# Side-chain edits in a minibinder designed against VapC

Target, the bacterial tRNA(fMet)-specific endonuclease VapC: MVIGLDTGFFIALMHKEKEALRLWNDLSLSDIPPVVSMLTIGELLYISFRLNKSDLGKQLAENIFIAANVVPVEREIVEKAAGLKASSGIPYVDSLILATFLISGCKEIHTTDKNHFSRVNTKGVKLFFHYLKKV

Starting binder, 74 residues: MEIPIVPKRAIGMVLIYKISPEALKEFLKEMSKDEREYIKNALKYLIEKNDDRISKKTARELLELVEEVDKEED

Computed backbone of the complex, before any changes:
Amino acid sequence: MVIGLDTGFFIALMHKEKEALRLWNDLSLSDIPPVVSMLTIGELLYISFRLNKSDLGKQLAENIFIAANVVPVEREIVEKAAGLKASSGIPYVDSLILATFLISGCKEIHTTDKNHFSRVNTKGVKLFFHYLKKV
Amino acid sequence: MEIPIVPKRAIGMVLIYKISPEALKEFLKEMSKDEREYIKNALKYLIEKNDDRISKKTARELLELVEEVDKEED
């Protein structure tokens, strides 16, 4: 089963959210790597740089590159994302990440953002919402 | 990049260790003895090969933690 992990999932992981930590541990036991958009790598690095935690952000990115299937943005993804944004109105970055998951064949998507992905009809794809503590 | 399947498990655990060693210890306790044995072998492999994706210090720390759990679960 192919699982998609968005930027919010990794933020929850870094905040020690129990279900995110358990999922990441379980994926380390799986032969099927999770799918992560290259855009998520950029977002996590940006956040870490803004917080003056660049060493931590670089370490996180390195581990994701090793443990996950990091998918770059290509023409097919851009075209799919444009359609998703046009039909649902979610932010374009979210549309690109969701398009990456759909094109990669993800059956489950793990996110913290209940407002955006839930507005898209993703038949055959389950959305899992992780809680992000207010810290 | 070619990563043997066994070392992938050990490398994936590095992130959890750096976030919360306590959470990793709990997950290790939930694993079977066979699963912990696979992890120990992967860590020893990474140390032996000088794999630069994990430092030898971190690999030894993780190996110590797995061995500690094995003793407690016996």

The site is a mostly helical surface of the target. It includes nonpolar side chains (Leu13, Met14, Leu21, Trp24, Leu29, Leu60, Ile66), polar and charged ones (Lys18, Arg22, Asn25, Gln59, Asn63), and a loop from Ser30 to Pro33. All structures and binding effects described here are computed, and none is measured. Each variant is compared with the parent sequence, the best design up to that point, which is initially the starting binder.

## 1. I19E/E30D

Binder Ile19 lies in helix 1 and Glu30 in helix 2. The starting binder cannot be placed reliably on the target, so neither has assignable contacts. I19E/E30D is expected to lower affinity, and the parent is kept. The variant's placement is also uncertain, and the two edits cannot be separated.

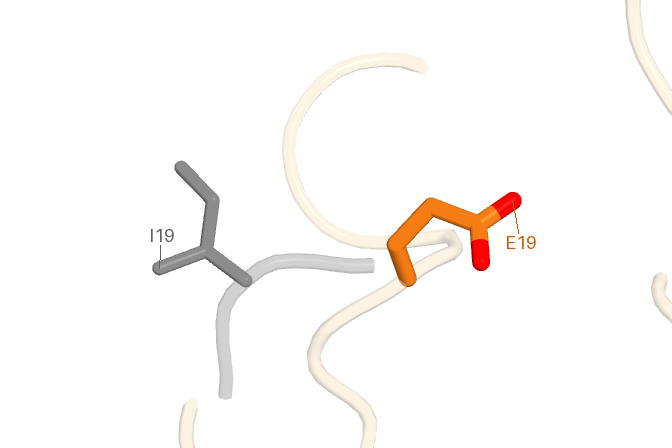
I19E, with the old binder overlaid on the new pose and the old side chain in gray and the new in orange; target residues, blue in these close-ups, are too distant to appear. The close-ups each come from a single predicted structure, whose polar contacts are dashed; the description keeps to bonds found in a majority of the models.

## 2. F27S

Binder Phe27, in helix 2, likewise has no defined partners. Judged against the parent sequence, F27S confers diminished predicted binding and is dropped. The complex remains unresolved, though losing a large aromatic ring may remove useful nonpolar surface.

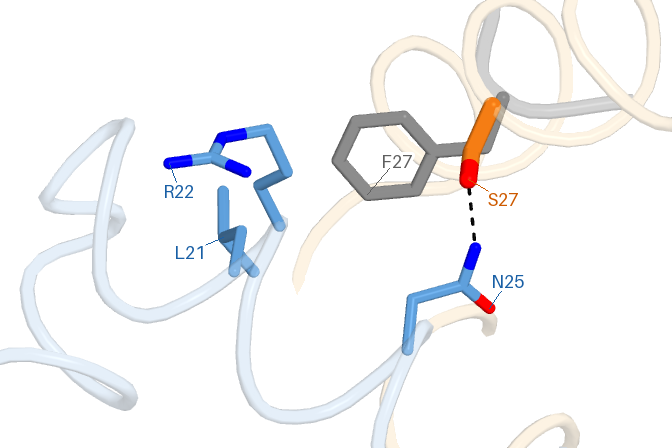
F27S with target Leu21, Arg22 and Asn25.

## 3. L15Q

Binder Leu15 sits in helix 1, its contacts as yet unknown. The predicted effect of L15Q on binding is unfavorable, so the parent stands. No dependable binding mode emerges, but a polar amide may be a poor substitute for a hydrocarbon side chain here.

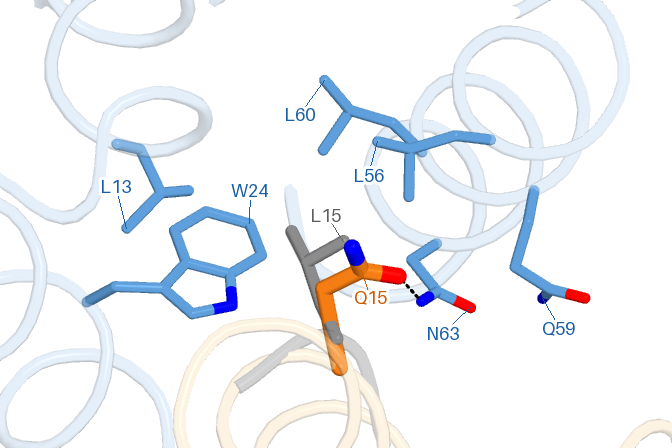
L15Q with nearby target residues, including Trp24, Leu60 and Asn63.

## 4. S20L

Binder Ser20, also without assignable contacts, lies in the loop between helices 1 and 2. Applied to the parent sequence, S20L is computed to disfavor binding and is discarded. With both complexes uncertain, contacts offer no explanation.

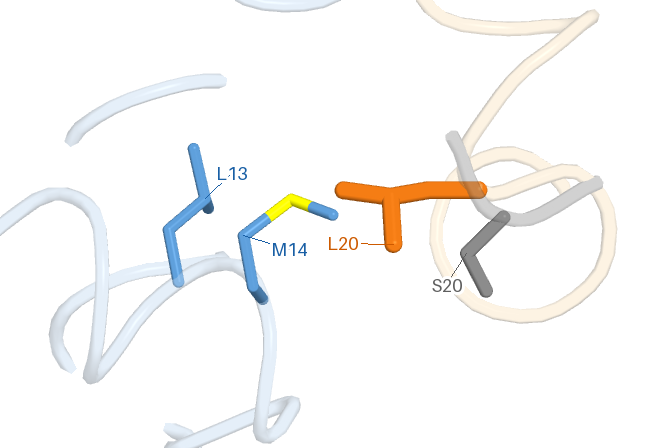
S20L with target Leu13 and Met14, the old binder overlaid on the new pose.

## 5. K8R/A23I

Binder Lys8 is in helix 1 and Ala23 in helix 2, and neither has established partners. K8R/A23I is expected to raise affinity and becomes the parent sequence.

The binder now adopts a well-defined position. Its Arg8 hydrogen-bonds to the backbone of target Leu27 and Ser30 and lies against Pro33 and Ala67, while its Ile23 meets target Leu21. A guanidinium group can bridge several carbonyls, and isoleucine offers more nonpolar surface than alanine. Either edit, or both, could account for the gain.

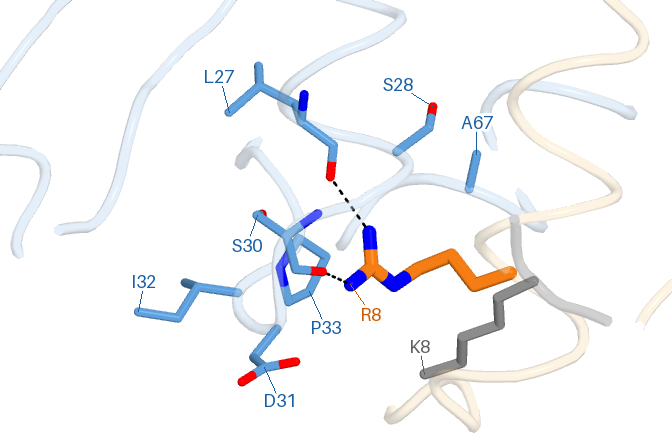
K8R with surrounding target residues, including Leu27, Ser30, Pro33 and Ala67.

## 6. I11T

Binder Ile11, in helix 1, rests against target Ile66. Relative to the parent sequence, I11T confers improved predicted binding and is carried forward.

Thr11 keeps that contact and adds one with target Asn63. Elsewhere, binder Lys18 gains a hydrogen bond to target Gln59, and binder Arg53 and Ile54 reach target Glu62 and Ile66, respectively. The smaller, partly polar side chain may suit this mixed surface and let neighboring residues settle closer.

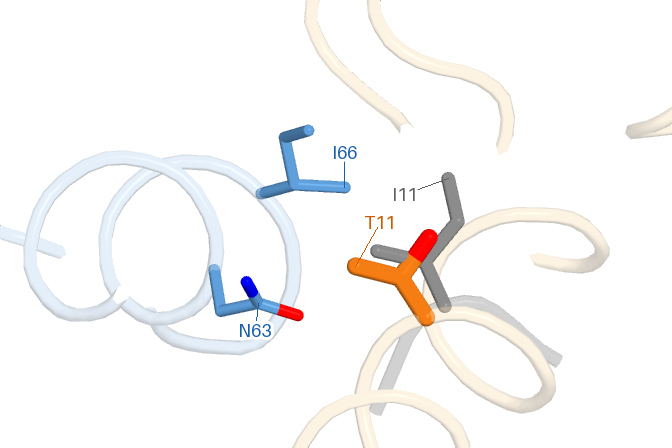
I11T with target Asn63 and Ile66.

## 7. S55N

Binder Ser55 is a loop residue with no persistent contact with the target. The computed effect of S55N on binding is favorable, and the variant becomes the parent. Asn55 makes no lasting contact either, so the interface does not explain the gain. An effect on the binder's own loop is possible.

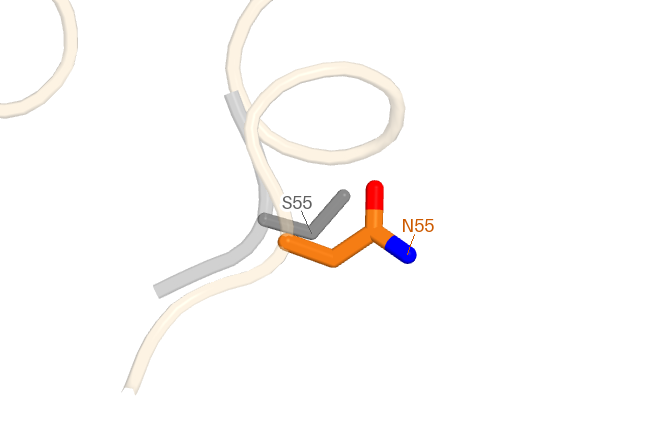
S55N, with no target residue near enough to be shown.

## 8. E26L

Binder Glu26, in helix 2, forms a salt bridge with target Lys18. In the model, E26L strongly disfavors binding, and the parent is retained.

Leu26 finds no stable partner, and a new contact between binder Met31 and target Leu29 does not compensate. The likely cause is loss of the charge pair, which a hydrocarbon side chain cannot replace.

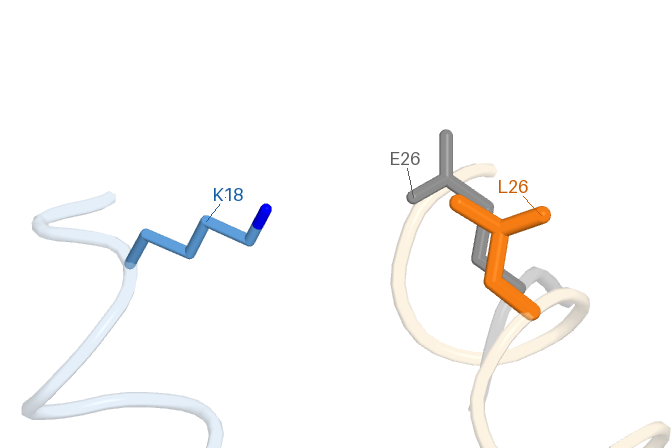
E26L with target Lys18.

## 9. E30Q

One helical turn further on, binder Glu30 forms a salt bridge with target Arg22. E30Q is expected to lower affinity and is not adopted.

Gln30 still hydrogen-bonds to that arginine. Because glutamine keeps roughly the shape of glutamate, the decline suggests that the negative charge itself contributes.

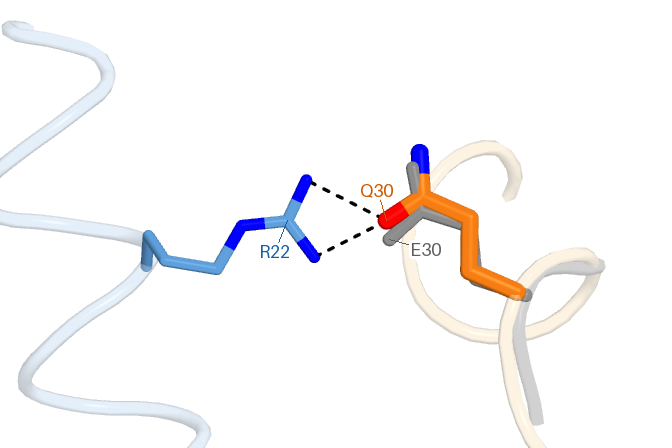
E30Q with target Arg22.

## 10. K18Q

In the current parent, Lys18 of binder helix 1 only grazes target Gln59. K18Q confers essentially no change in predicted binding, so the lysine stays.

Gln18 hydrogen-bonds to target Gln59 and Asn63, while binder Ile54 loses touch with target Ile66. These changes may offset each other, or the new bonds may merely replace bonds to water.

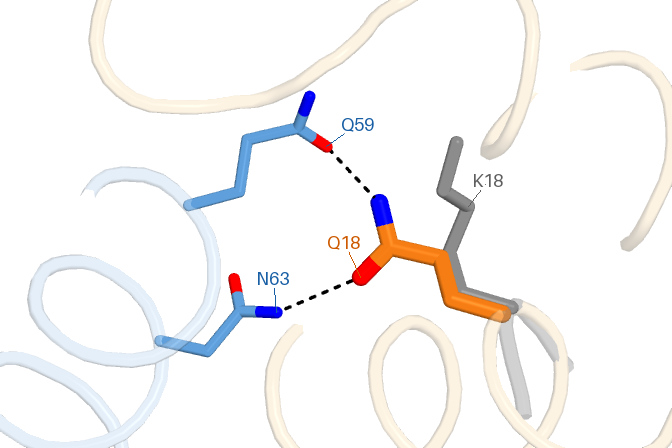
K18Q with target Gln59 and Asn63.

## 11. F27N

Binder Phe27 now lies across target Leu21, Arg22 and Asn25. The predicted effect of F27N on binding is strongly unfavorable, and the edit is rejected.

The binder no longer has a reliable position on the target. Together with F27S, this suggests that small polar side chains cannot replace a ring covering both the leucine and the nonpolar stem of the arginine.

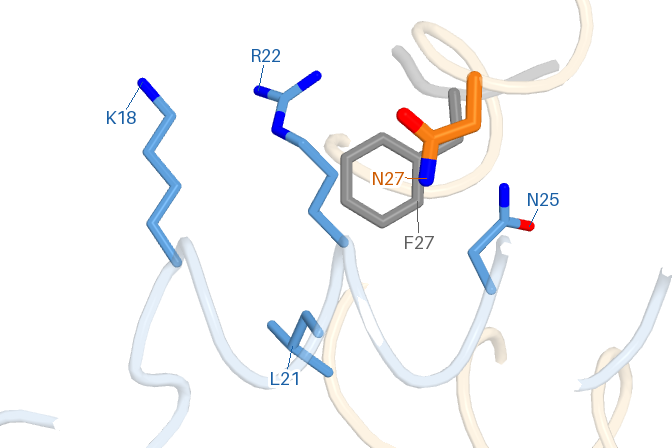
F27N with target Lys18, Leu21, Arg22 and Asn25.

## 12. L15D/K18R

In helix 1, binder Leu15 nestles against target Trp24, Leu60 and Asn63, and binder Lys18 brushes target Gln59. Applied to the parent sequence, L15D/K18R is computed to disfavor binding severely and is dropped.

The variant cannot be placed with confidence. Burying a carboxylate beside tryptophan and leucine would be costly, and L15Q also fared poorly, so Asp15 is the likelier cause. A contribution from Arg18 cannot be excluded.

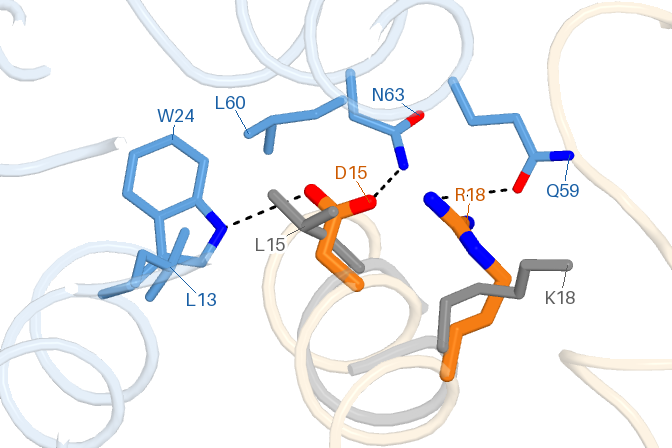
L15D/K18R with target Leu13, Trp24, Gln59, Leu60 and Asn63.

## 13. I54L

Binder Ile54, in a loop, contacts target Ile66. I54L is expected to leave affinity about the same, and the parent is unchanged. Leu54 makes the same contact, suggesting that this position is indifferent to how the side chain branches.

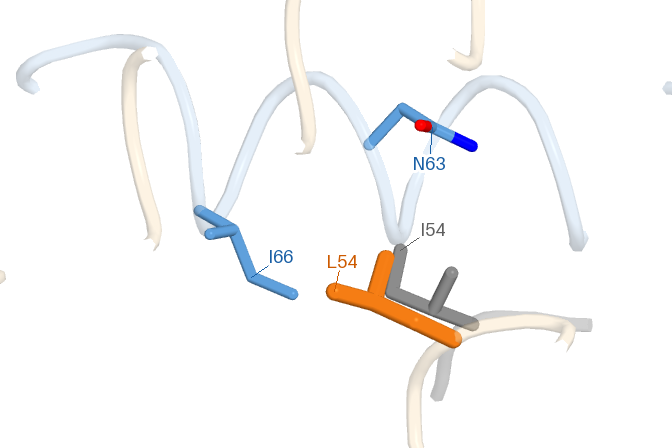
I54L with target Asn63 and Ile66.

## 14. R8L

In this parent, binder Arg8 hydrogen-bonds to the backbone of target Leu27, Ser28 and Ser30 and lies against Pro33 and Ala67. R8L confers greatly diminished predicted binding, so the arginine is kept.

Leu8 touches only target Ile66. Binder Arg9 also shifts, giving up target Leu29 and a salt bridge with Asp31 for backbone hydrogen bonds to Ser30 and Asp31 and close contact with the latter. Leucine has no side-chain donors, so it probably cannot anchor this end of helix 1 as arginine does.

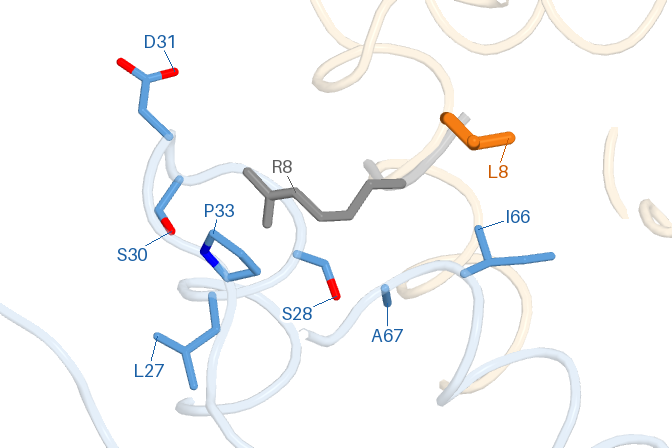
R8L with nearby target residues, including Leu27, Ser28, Ser30, Pro33 and Ile66.

## 15. R9M

Binder Arg9, in helix 1, lies against target Leu29, hydrogen-bonds to its backbone and forms a salt bridge with target Asp31. The computed effect of R9M on binding is favorable, and it enters the parent sequence.

Met9 contacts target Ser28 and Leu29, and binder Met31 joins it at Leu29. Binder Arg53 and Ile54 lose their contacts with target Glu62 and Ile66, respectively. Nonpolar cover for Leu29 appears to be worth more than the lost polar bonds, which may have been competing with water.

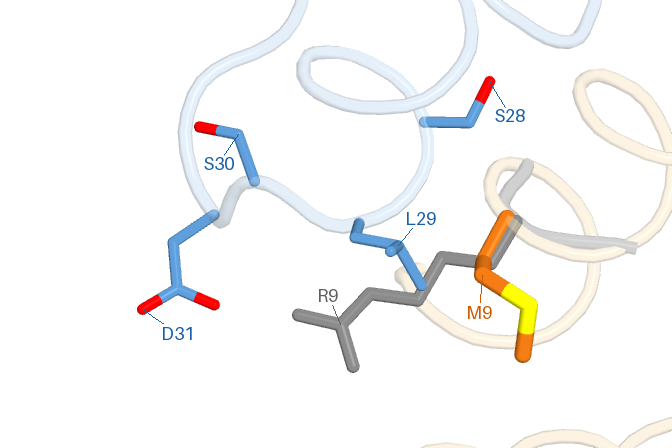
R9M with target Ser28, Leu29, Ser30 and Asp31.

## 16. G12L/I19L

In helix 1, binder Gly12 makes a backbone hydrogen bond with target Trp24, and binder Ile19 sits among target Leu13, Met14, Lys16 and Leu21. G12L/I19L is predicted to disfavor binding strongly and is discarded.

The defined binding mode is lost. Glycine probably lets the helix approach the tryptophan more closely than leucine would allow. Altered branching at position 19 could also matter, and neither edit is tested alone.

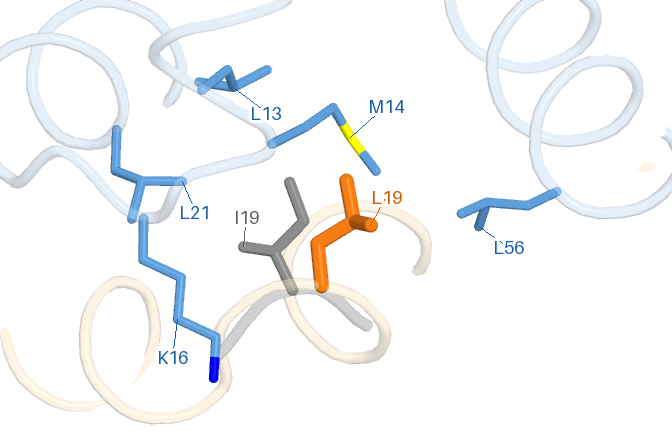
I19L with target Leu13, Met14, Lys16, Leu21 and Leu56, the variant overlaid on the earlier design's pose.

## 17. I19F/R53Y

Binder Ile19 occupies the same patch of target Leu13, Met14, Lys16 and Leu21, and binder Arg53, in a loop, now touches target Ile66. I19F/R53Y is expected to lower affinity substantially, and the parent stands.

Phe19 still contacts target Leu13, Met14 and Leu21 and makes a backbone hydrogen bond with Lys16, while Tyr53 stays on target Ile66. These similar contacts do not explain the large decline. Either ring may fit poorly.

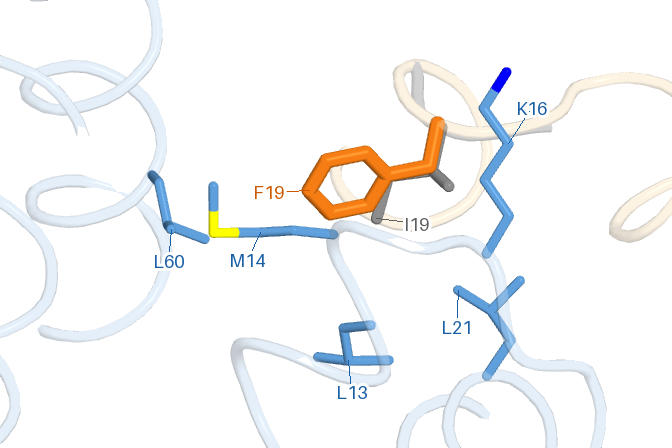
I19F with target Leu13, Met14, Lys16, Leu21 and Leu60.

## 18. M13L

Binder Met13, in helix 1, makes only glancing contact with target Asn25, Ser28 and Leu29. Judged against the parent sequence, M13L confers improved predicted binding and is carried forward.

The new leucine settles against target Ser28. Being less flexible than methionine and well suited to a helix, it may make this contact at a lower entropic cost.

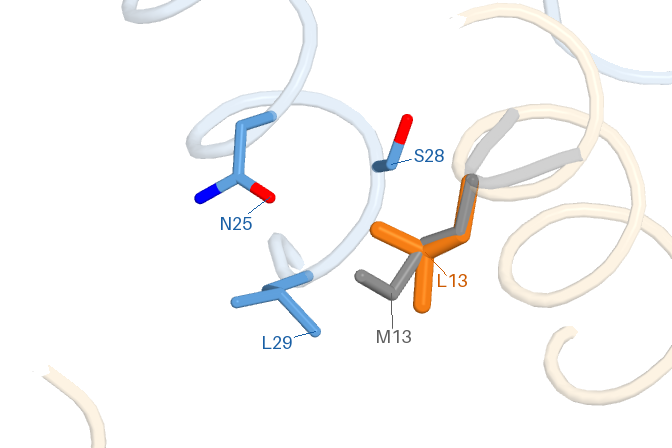
M13L with target Asn25, Ser28 and Leu29.

## 19. I23E

Binder Ile23, in helix 2, rests on target Leu21. The predicted effect of I23E on binding is strongly unfavorable, and the isoleucine is retained.

The variant has no dependable placement. Glutamate would bring a charge against a leucine that binder Ile16, Ile19 and Phe27 also cover, probably disrupting this nonpolar cluster.

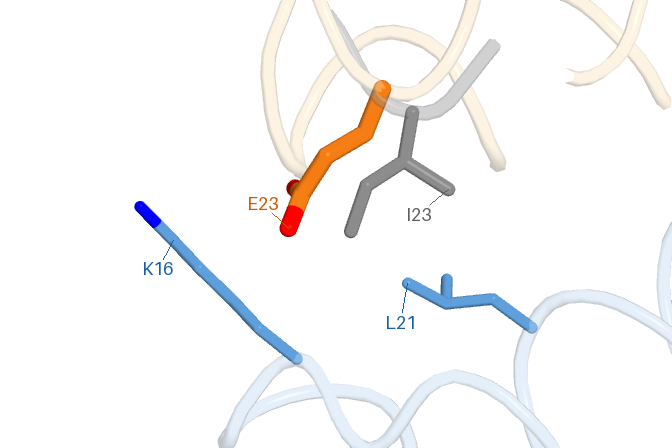
I23E with target Lys16 and Leu21, the variant overlaid on the earlier design's pose.

## Final design and the preferences of the site

The best design is variant 18, which carries K8R/R9M/I11T/M13L/A23I/S55N. Its interface is modelled with confidence, and its predicted binding is far better than that of the starting binder.

Final binder: MEIPIVPRMATGLVLIYKISPEILKEFLKEMSKDEREYIKNALKYLIEKNDDRINKKTARELLELVEEVDKEED

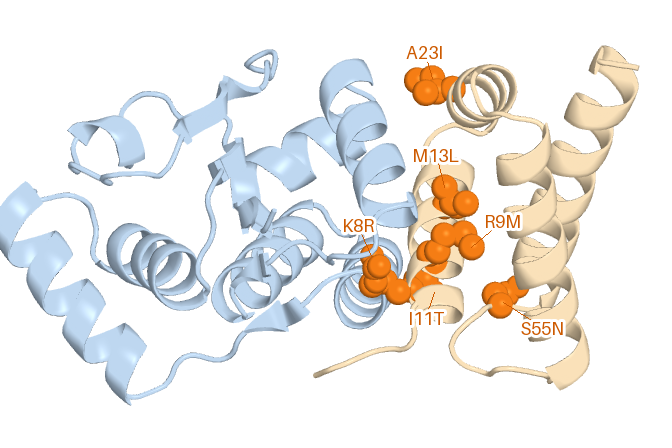
The final complex, with the target in pale blue, the binder in pale orange and side chains that differ from the start as orange spheres.

The predictions favor a nonpolar core built from binder helices 1 and 2. Binder Ile16, Ile19, Ile23 and Phe27 surround target Leu21, and binder Leu15 meets target Trp24 and Leu60. Binder Met9, Met31 and Ile39 cover target Leu29, with binder Leu13 nearby on target Ser28. Beside target Asn63 and Ile66, threonine is preferred to isoleucine at binder position 11.

The favored polar contacts are specific: arginine at binder position 8 for the target backbone at Leu27 and Ser30, and glutamates at binder positions 26 and 30 for target Lys18 and Arg22. Other polar contacts seem to matter less, since added hydrogen bonds at position 18 bring no predicted gain and methionine outperforms a salt-bridged arginine at position 9. Asparagine at position 55 is favored for reasons the contacts do not reveal.

The predictions argue against polar or charged replacements at binder positions 15, 23 and 27, removing the charge at 26 or 30, and leucine at 8. Keeping binder Gly12 and Ile19 also looks prudent, although the evidence for both comes only from paired edits.